An antibody Fv against the copper chaperone CopZ

The surface that this antibody covered on bacterial CopZ, a small copper-carrying protein, consisted mainly of a helix and the loop after it, with a second helix at the edge. Every structure and binding outcome described here came from computer prediction, and none was measured.

The target sequence was: MNQEPRKQAFQITGMTCGHCKSAVESAIRATDGVTAAQVDLKAGKAVVEGQFVDKSIMASVEEAGYEAVASN

The starting Fv was: VH: EVQLVESGPGLVQPSQSLSITCTVSGFSGTSSGIHWVRQSPGKGLEWLGVIYSLGLTYYNAAFISRLSITKDNSKSQVFFKMNSLQPNDTAVYYCDRYGKGEPPVSYWGQGTLVTVSA VL: DVLMTQSPLSLPVSLGDQASISCRSSQTIVDPNGVSFLEWYLQKPGQSPKLLIYKASNRFYGVPDRFSGSGSGTDFTLKISRVEAEDLGVYYCFQSLKRPYTFGGGTKLEIK

HC and LC mark the antibody's heavy and light chains, each numbered sequentially; residues without either label belong to CopZ. At the outset, HC Tyr52 lay across Ala59, Glu62 and Glu63, and HC Ser53 hydrogen-bonded to Glu62. HC Tyr52, the HC Lys100 backbone and LC Tyr101 hydrogen-bonded to Glu63, which also formed a salt bridge with LC Arg99. Each design was made from and compared with the template, the best sequence so far.

The first design combined HC S31A, S53R and E102Q. HC Ser31 had grazed Glu62 and Gly65 through Glu67, HC Ser53 had bonded to Glu62, and HC Glu102 had rested on His19. The set was predicted to be tolerated, without gain, and was not kept. The alanine met Glu62, while the glutamine only brushed Ala64. The arginine kept the backbone bond to Glu62 and traded the side-chain bond for a salt bridge to Glu67, so gains and losses may have cancelled.

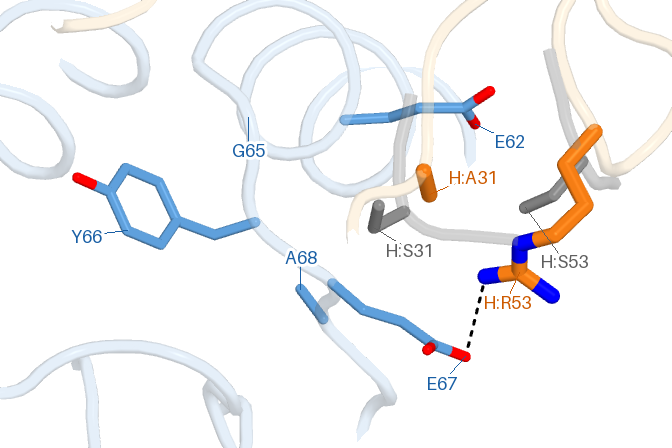
HC S31A and S53R near Glu62 and Glu67, with old side chains gray, new ones orange and target residues blue. Here and below, any dashes link polar atoms that lie close in one sampled model; a bond that most other predictions lack is treated as absent in the text.

HC L56R replaced a CDR-H2 leucine in faint contact with Lys55, Ser56 and Ala59. This design was predicted to bind more weakly and was dropped. It had no reliable pose, which left the cause open.

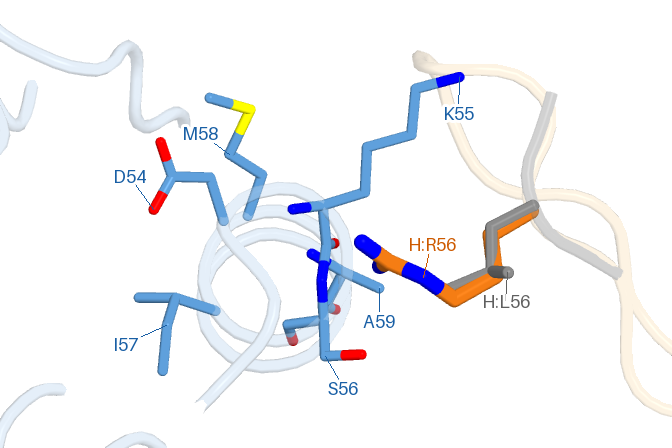
HC L56R, overlaid on the earlier pose, near Lys55, Ser56 and Ala59.

HC S31R put a long cation where serine had skimmed Glu62 and the stretch ending at Glu67. Predicted binding was essentially unchanged, and the template stood. The pose was uncertain, so no pairing with either glutamate could be inferred.

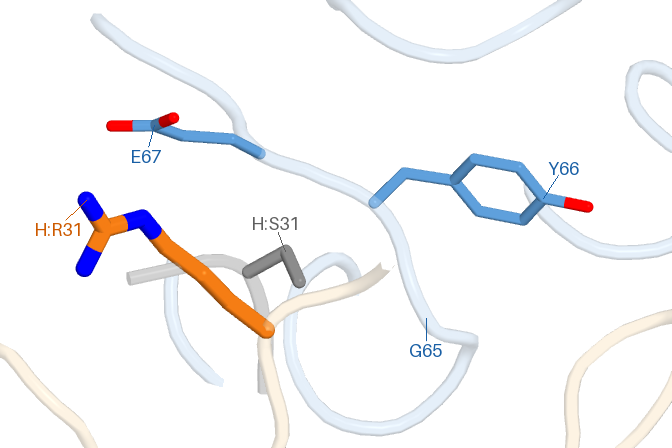
HC S31R beside Gly65, Tyr66 and Glu67.

In CDR-L1, LC N33D changed an amide that just reached Ser26 into a carboxylate. The edit was predicted to be damaging and was discarded. No dependable pose emerged, but aspartate is costlier to strip of water and lacks asparagine's side-chain hydrogen-bond donor.

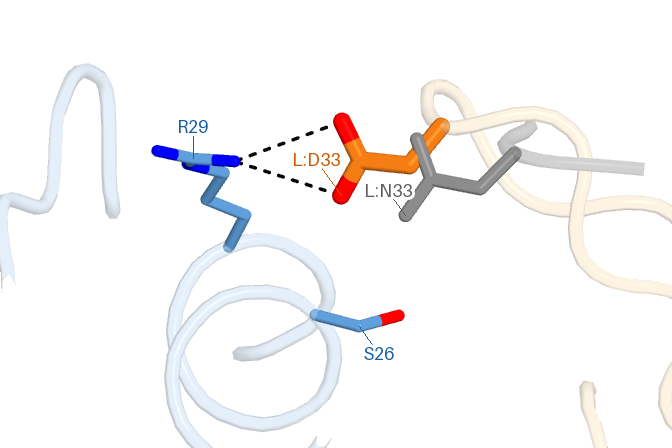
LC N33D near Ser26 and Arg29.

HC S53D replaced the serine whose backbone and hydroxyl both bonded to Glu62. Weaker binding was predicted, and serine stayed. Although the pose was unresolved, a carboxylate here would probably repel the glutamate to which the hydroxyl had donated a bond.

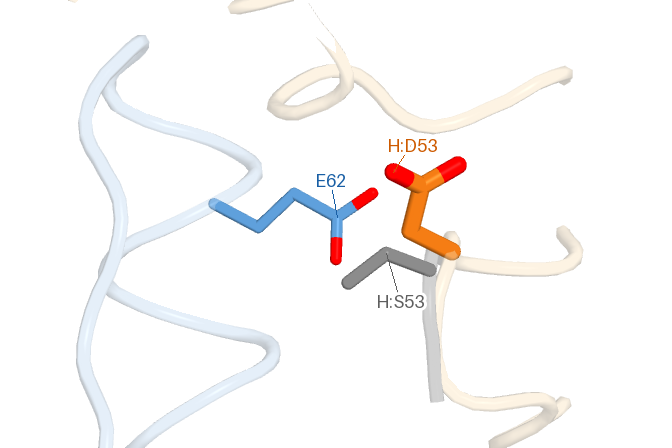
HC S53D beside Glu62.

LC N33S shortened the asparagine at the fringe of Ser26. It was predicted to be tolerated, with no advantage to carry forward. The serine hydrogen-bonded to Ser26, suggesting that either small, neutral polar residue suited this edge.

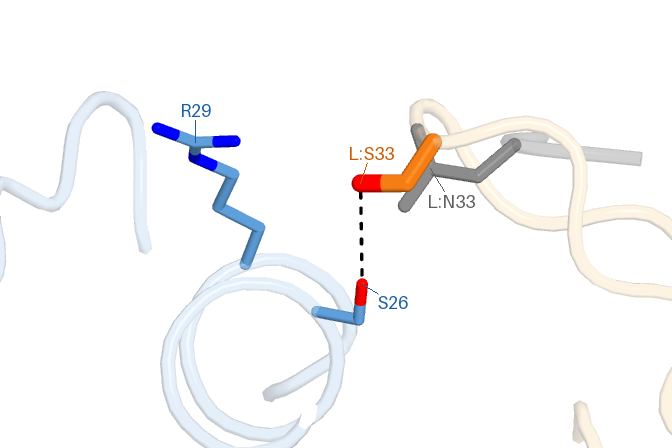
LC N33S near Ser26 and Arg29.

The next design joined HC Y52E, HC S53P and LC Y101F. Both tyrosines had lain against Glu63 and hydrogen-bonded to it, and the serine had held Glu62. Together the edits were predicted to destabilize the complex, and none was retained. The pose was unreliable and blame could not be divided, but each edit removed a donor to a glutamate, and one added a negative charge.

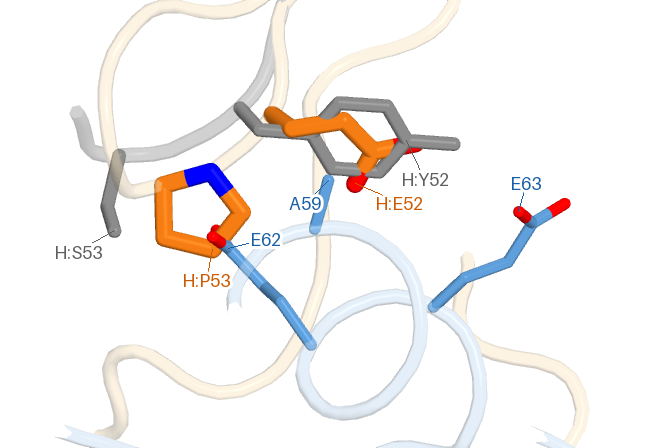
HC Y52E and S53P, overlaid on the earlier pose, near Ala59, Glu62 and Glu63.

In CDR-H3, HC G99N added a side chain to a glycine that scarcely reached Glu63. This design was predicted to bind far more tightly and became the template. The asparagine nestled against Glu63 and Gly65, probably filling an empty space with a compact group compatible with polar surroundings.

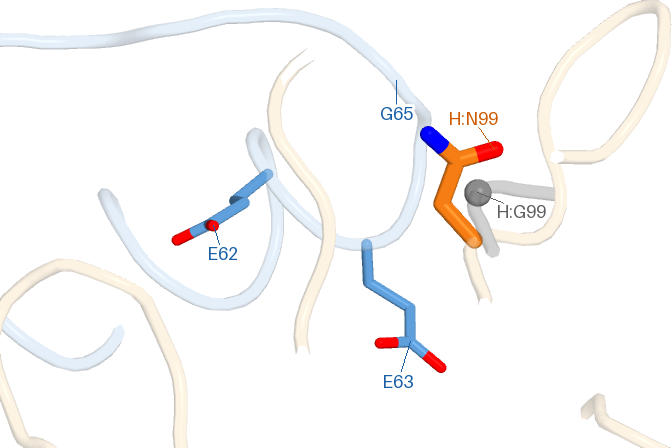
HC G99N among Glu62, Glu63 and Gly65.

HC L56R was then made on this template, in which the leucine rested against Ser56. It was predicted to be strongly damaging and was not kept. Again, no trustworthy pose was available to explain the result.

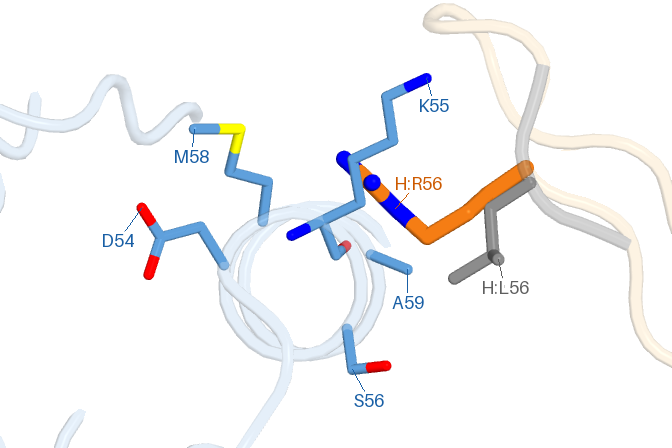
HC L56R, overlaid on the earlier pose, near Lys55, Ser56 and Met58.

LC N33H replaced an asparagine that now hydrogen-bonded to the Ser22 backbone. The design was predicted to bind more weakly, so asparagine remained. Histidine leaned on Ser26 and LC Pro32 gained contact with Ala30, but the bond to Ser22 disappeared. The added packing apparently did not repay that loss.

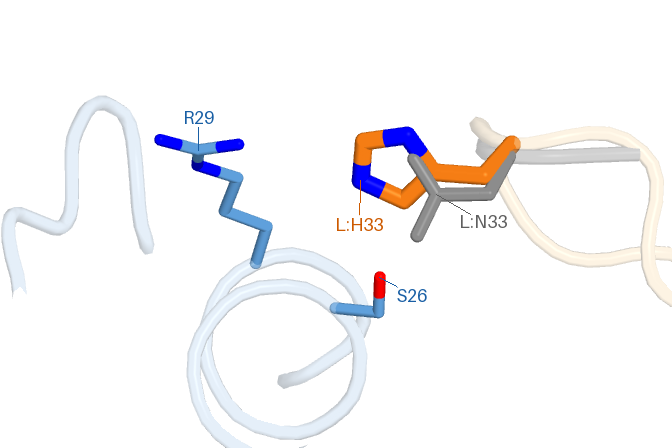
LC N33H near Ser26 and Arg29, with the old binder overlaid on the new pose.

HC E102F changed a CDR-H3 glutamate that by now had no lasting contact with CopZ. The edit was predicted to be advantageous and entered the template. The phenyl ring lay against His19, so an unpaired charge had given way to an aromatic contact, a plausible source of the gain.

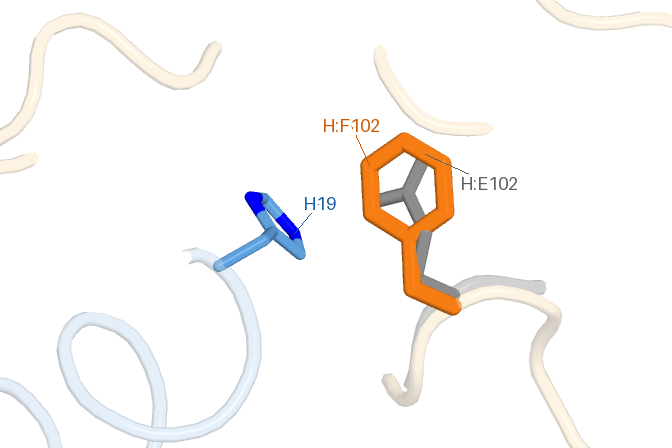
HC E102F beside His19.

HC S53T, L54E and L56R came together in CDR-H2, where the old residues had bonded to Glu62, touched Met58 and touched Ser56, respectively. The trio was predicted to stabilize the complex and was carried forward. Threonine preserved both bonds to Glu62, and the glutamate stayed on Met58 while making a backbone hydrogen bond with Lys55. Arginine stretched along Lys55, Ser56 and Ala59, hydrogen-bonding to Ser56. Elsewhere, HC Ser31 gained bonds to Glu67 and LC Asp31 lost one to Ser26. No single edit could be credited, but the earlier results with L56R alone suggested that arginine depended on its neighbors.

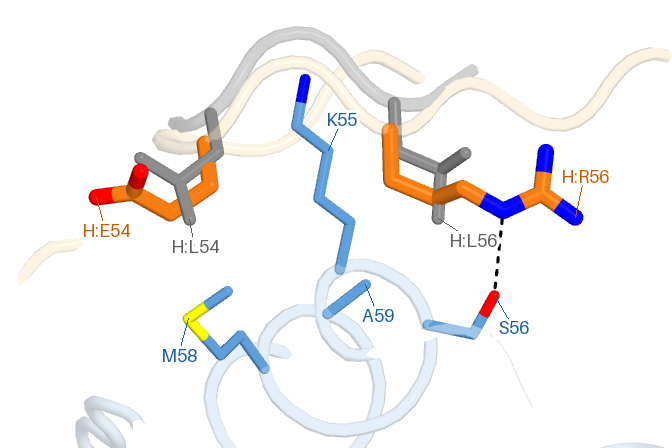
HC L54E and L56R near Lys55, Ser56, Met58 and Ala59.

Another design carried HC G33S, R56P and Y98T. The glycine had grazed Glu62, the arginine had spanned Lys55, Ser56 and Ala59, and the tyrosine had pressed on Glu63. The combination was predicted to bind more weakly and was set aside. Serine made a backbone bond with Glu62 and HC Glu54 gained packing on Lys55, but proline lost Ser56 and threonine hardly reached Glu63. Glu63 also lost its bond from HC His35 and its packing with LC Tyr101, so a loosened hold on it may have contributed.

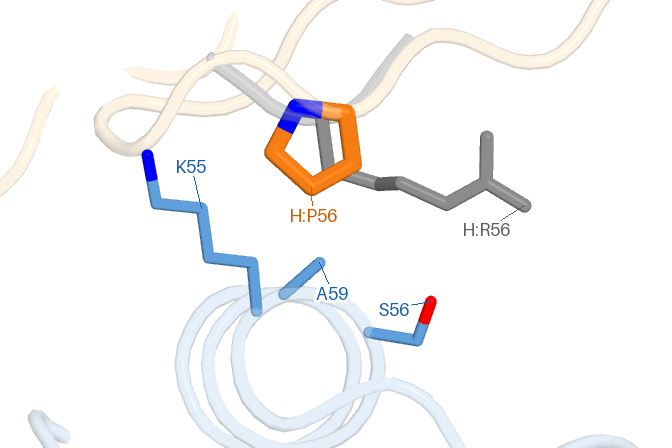
HC R56P near Lys55, Ser56 and Ala59.

LC R99G removed a CDR-L3 arginine that now touched Glu63 only lightly. The edit was predicted to be damaging, and arginine was retained. Glycine made no persistent contact. The result might reflect the loss of a positive charge near Glu63, or a more flexible loop.

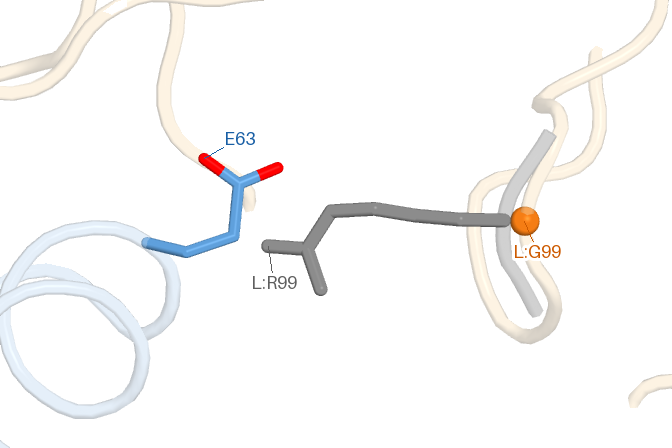
LC R99G near Glu63.

HC E54V replaced the glutamate that lay on Met58 and made a backbone bond with Lys55. It was predicted to be tolerated, leaving the template unchanged. Valine kept both contacts and added packing on Lys55, while HC Gly33 gained a backbone bond with Glu62 and HC Ser31 lost one with Glu67. The negative charge therefore seemed dispensable.

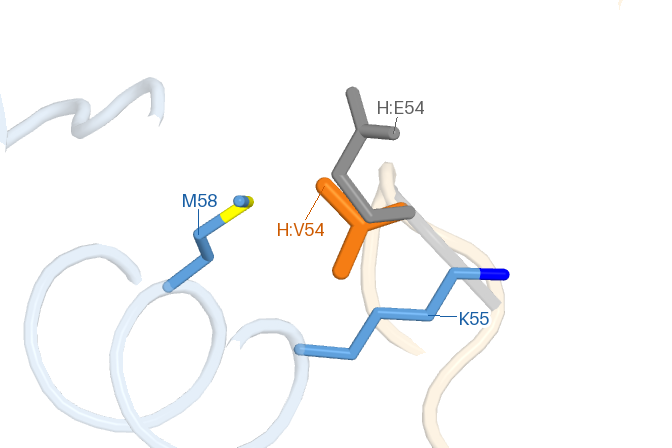
HC E54V near Lys55 and Met58.

HC N99K lengthened and charged the residue lying against Glu63 and Gly65. Much weaker binding was predicted, and the edit was dropped. No credible pose was obtained; the space that accepted asparagine was perhaps too small for lysine, despite the nearby acids.

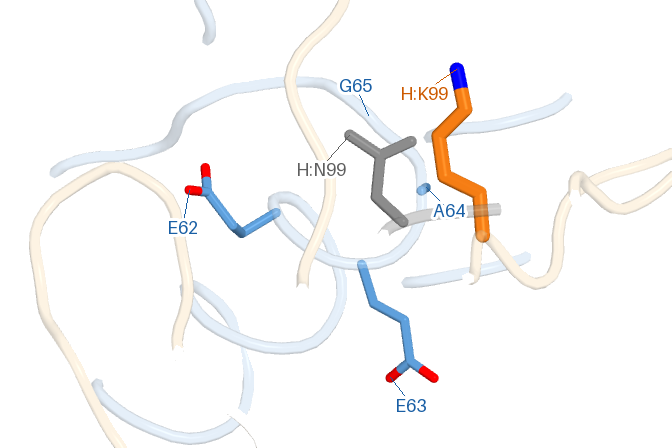
HC N99K near Glu62, Glu63, Ala64 and Gly65.

HC G101Y placed a large ring on a CDR-H3 glycine in light contact with Glu63 and Ala64. It was predicted to destabilize the complex severely, so glycine stayed. The pose was indeterminate, but the loop may have needed glycine's small size or backbone freedom to approach the helix end.

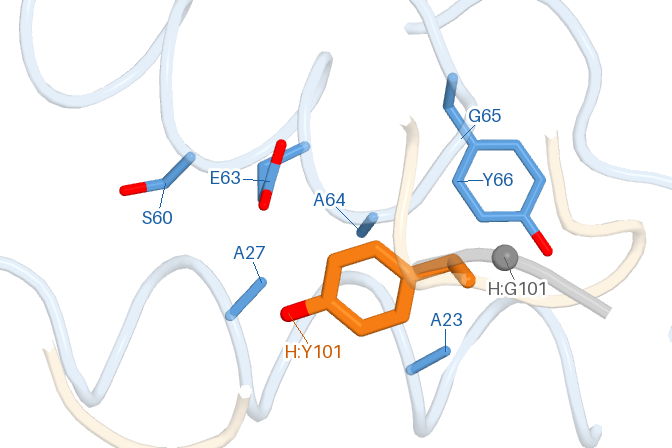
HC G101Y, overlaid on the earlier pose, near Ala23, Ala27, Glu63 and Ala64.

HC Y52N shrank the tyrosine that covered Ala59, Glu62 and Glu63 and hydrogen-bonded to Glu63. This design was predicted to bind far more weakly and was discarded. Its pose was unreliable, though asparagine probably could supply neither the ring's broad surface nor the hydroxyl's reach.

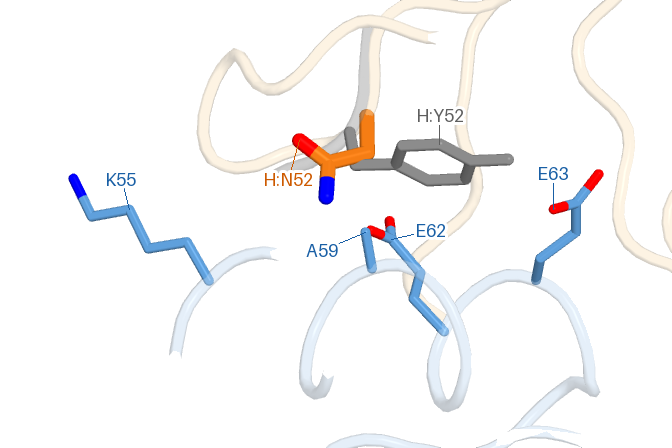
HC Y52N near Ala59, Glu62 and Glu63.

The best design overall carried HC S53T, L54E, L56R, G99N and E102F. It had a confidently modelled interface and was predicted to bind far more tightly than the starting Fv.

Its sequence was: VH: EVQLVESGPGLVQPSQSLSITCTVSGFSGTSSGIHWVRQSPGKGLEWLGVIYTEGRTYYNAAFISRLSITKDNSKSQVFFKMNSLQPNDTAVYYCDRYNKGFPPVSYWGQGTLVTVSA VL: DVLMTQSPLSLPVSLGDQASISCRSSQTIVDPNGVSFLEWYLQKPGQSPKLLIYKASNRFYGVPDRFSGSGSGTDFTLKISRVEAEDLGVYYCFQSLKRPYTFGGGTKLEIK

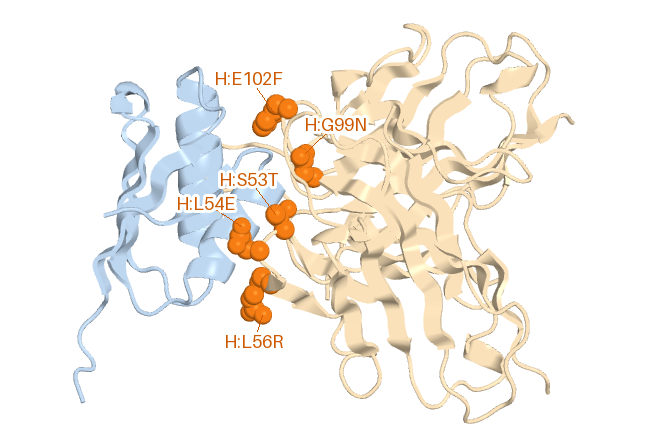
The final complex, with CopZ pale blue, the Fv pale orange and side chains that differ from the start as orange spheres.

The predictions favored a binder built around Glu62 and Glu63 of CopZ. Glu63 took hydrogen bonds from HC His35, HC Tyr52, the HC Lys100 backbone and LC Tyr101, with HC Tyr98 alongside and LC Arg99 nearby. Glu62 was suited by a small hydroxyl residue at HC 53, and HC Ser31 held Glu67. The preferred residues were tyrosine at HC 52, a compact amide at HC 99, glycine at HC 101 and a small neutral donor at LC 33. Phenylalanine was favored at HC 102, although its His19 contact was not among those of the final model. HC 54 accepted glutamate or valine, while arginine at HC 56 was favored only in company with edits at HC 53 and 54. The predictions argued against acids at HC 53 or LC 33, histidine at LC 33, lysine at HC 99, bulk at HC 101, and stripping away the side chains that surrounded Glu63.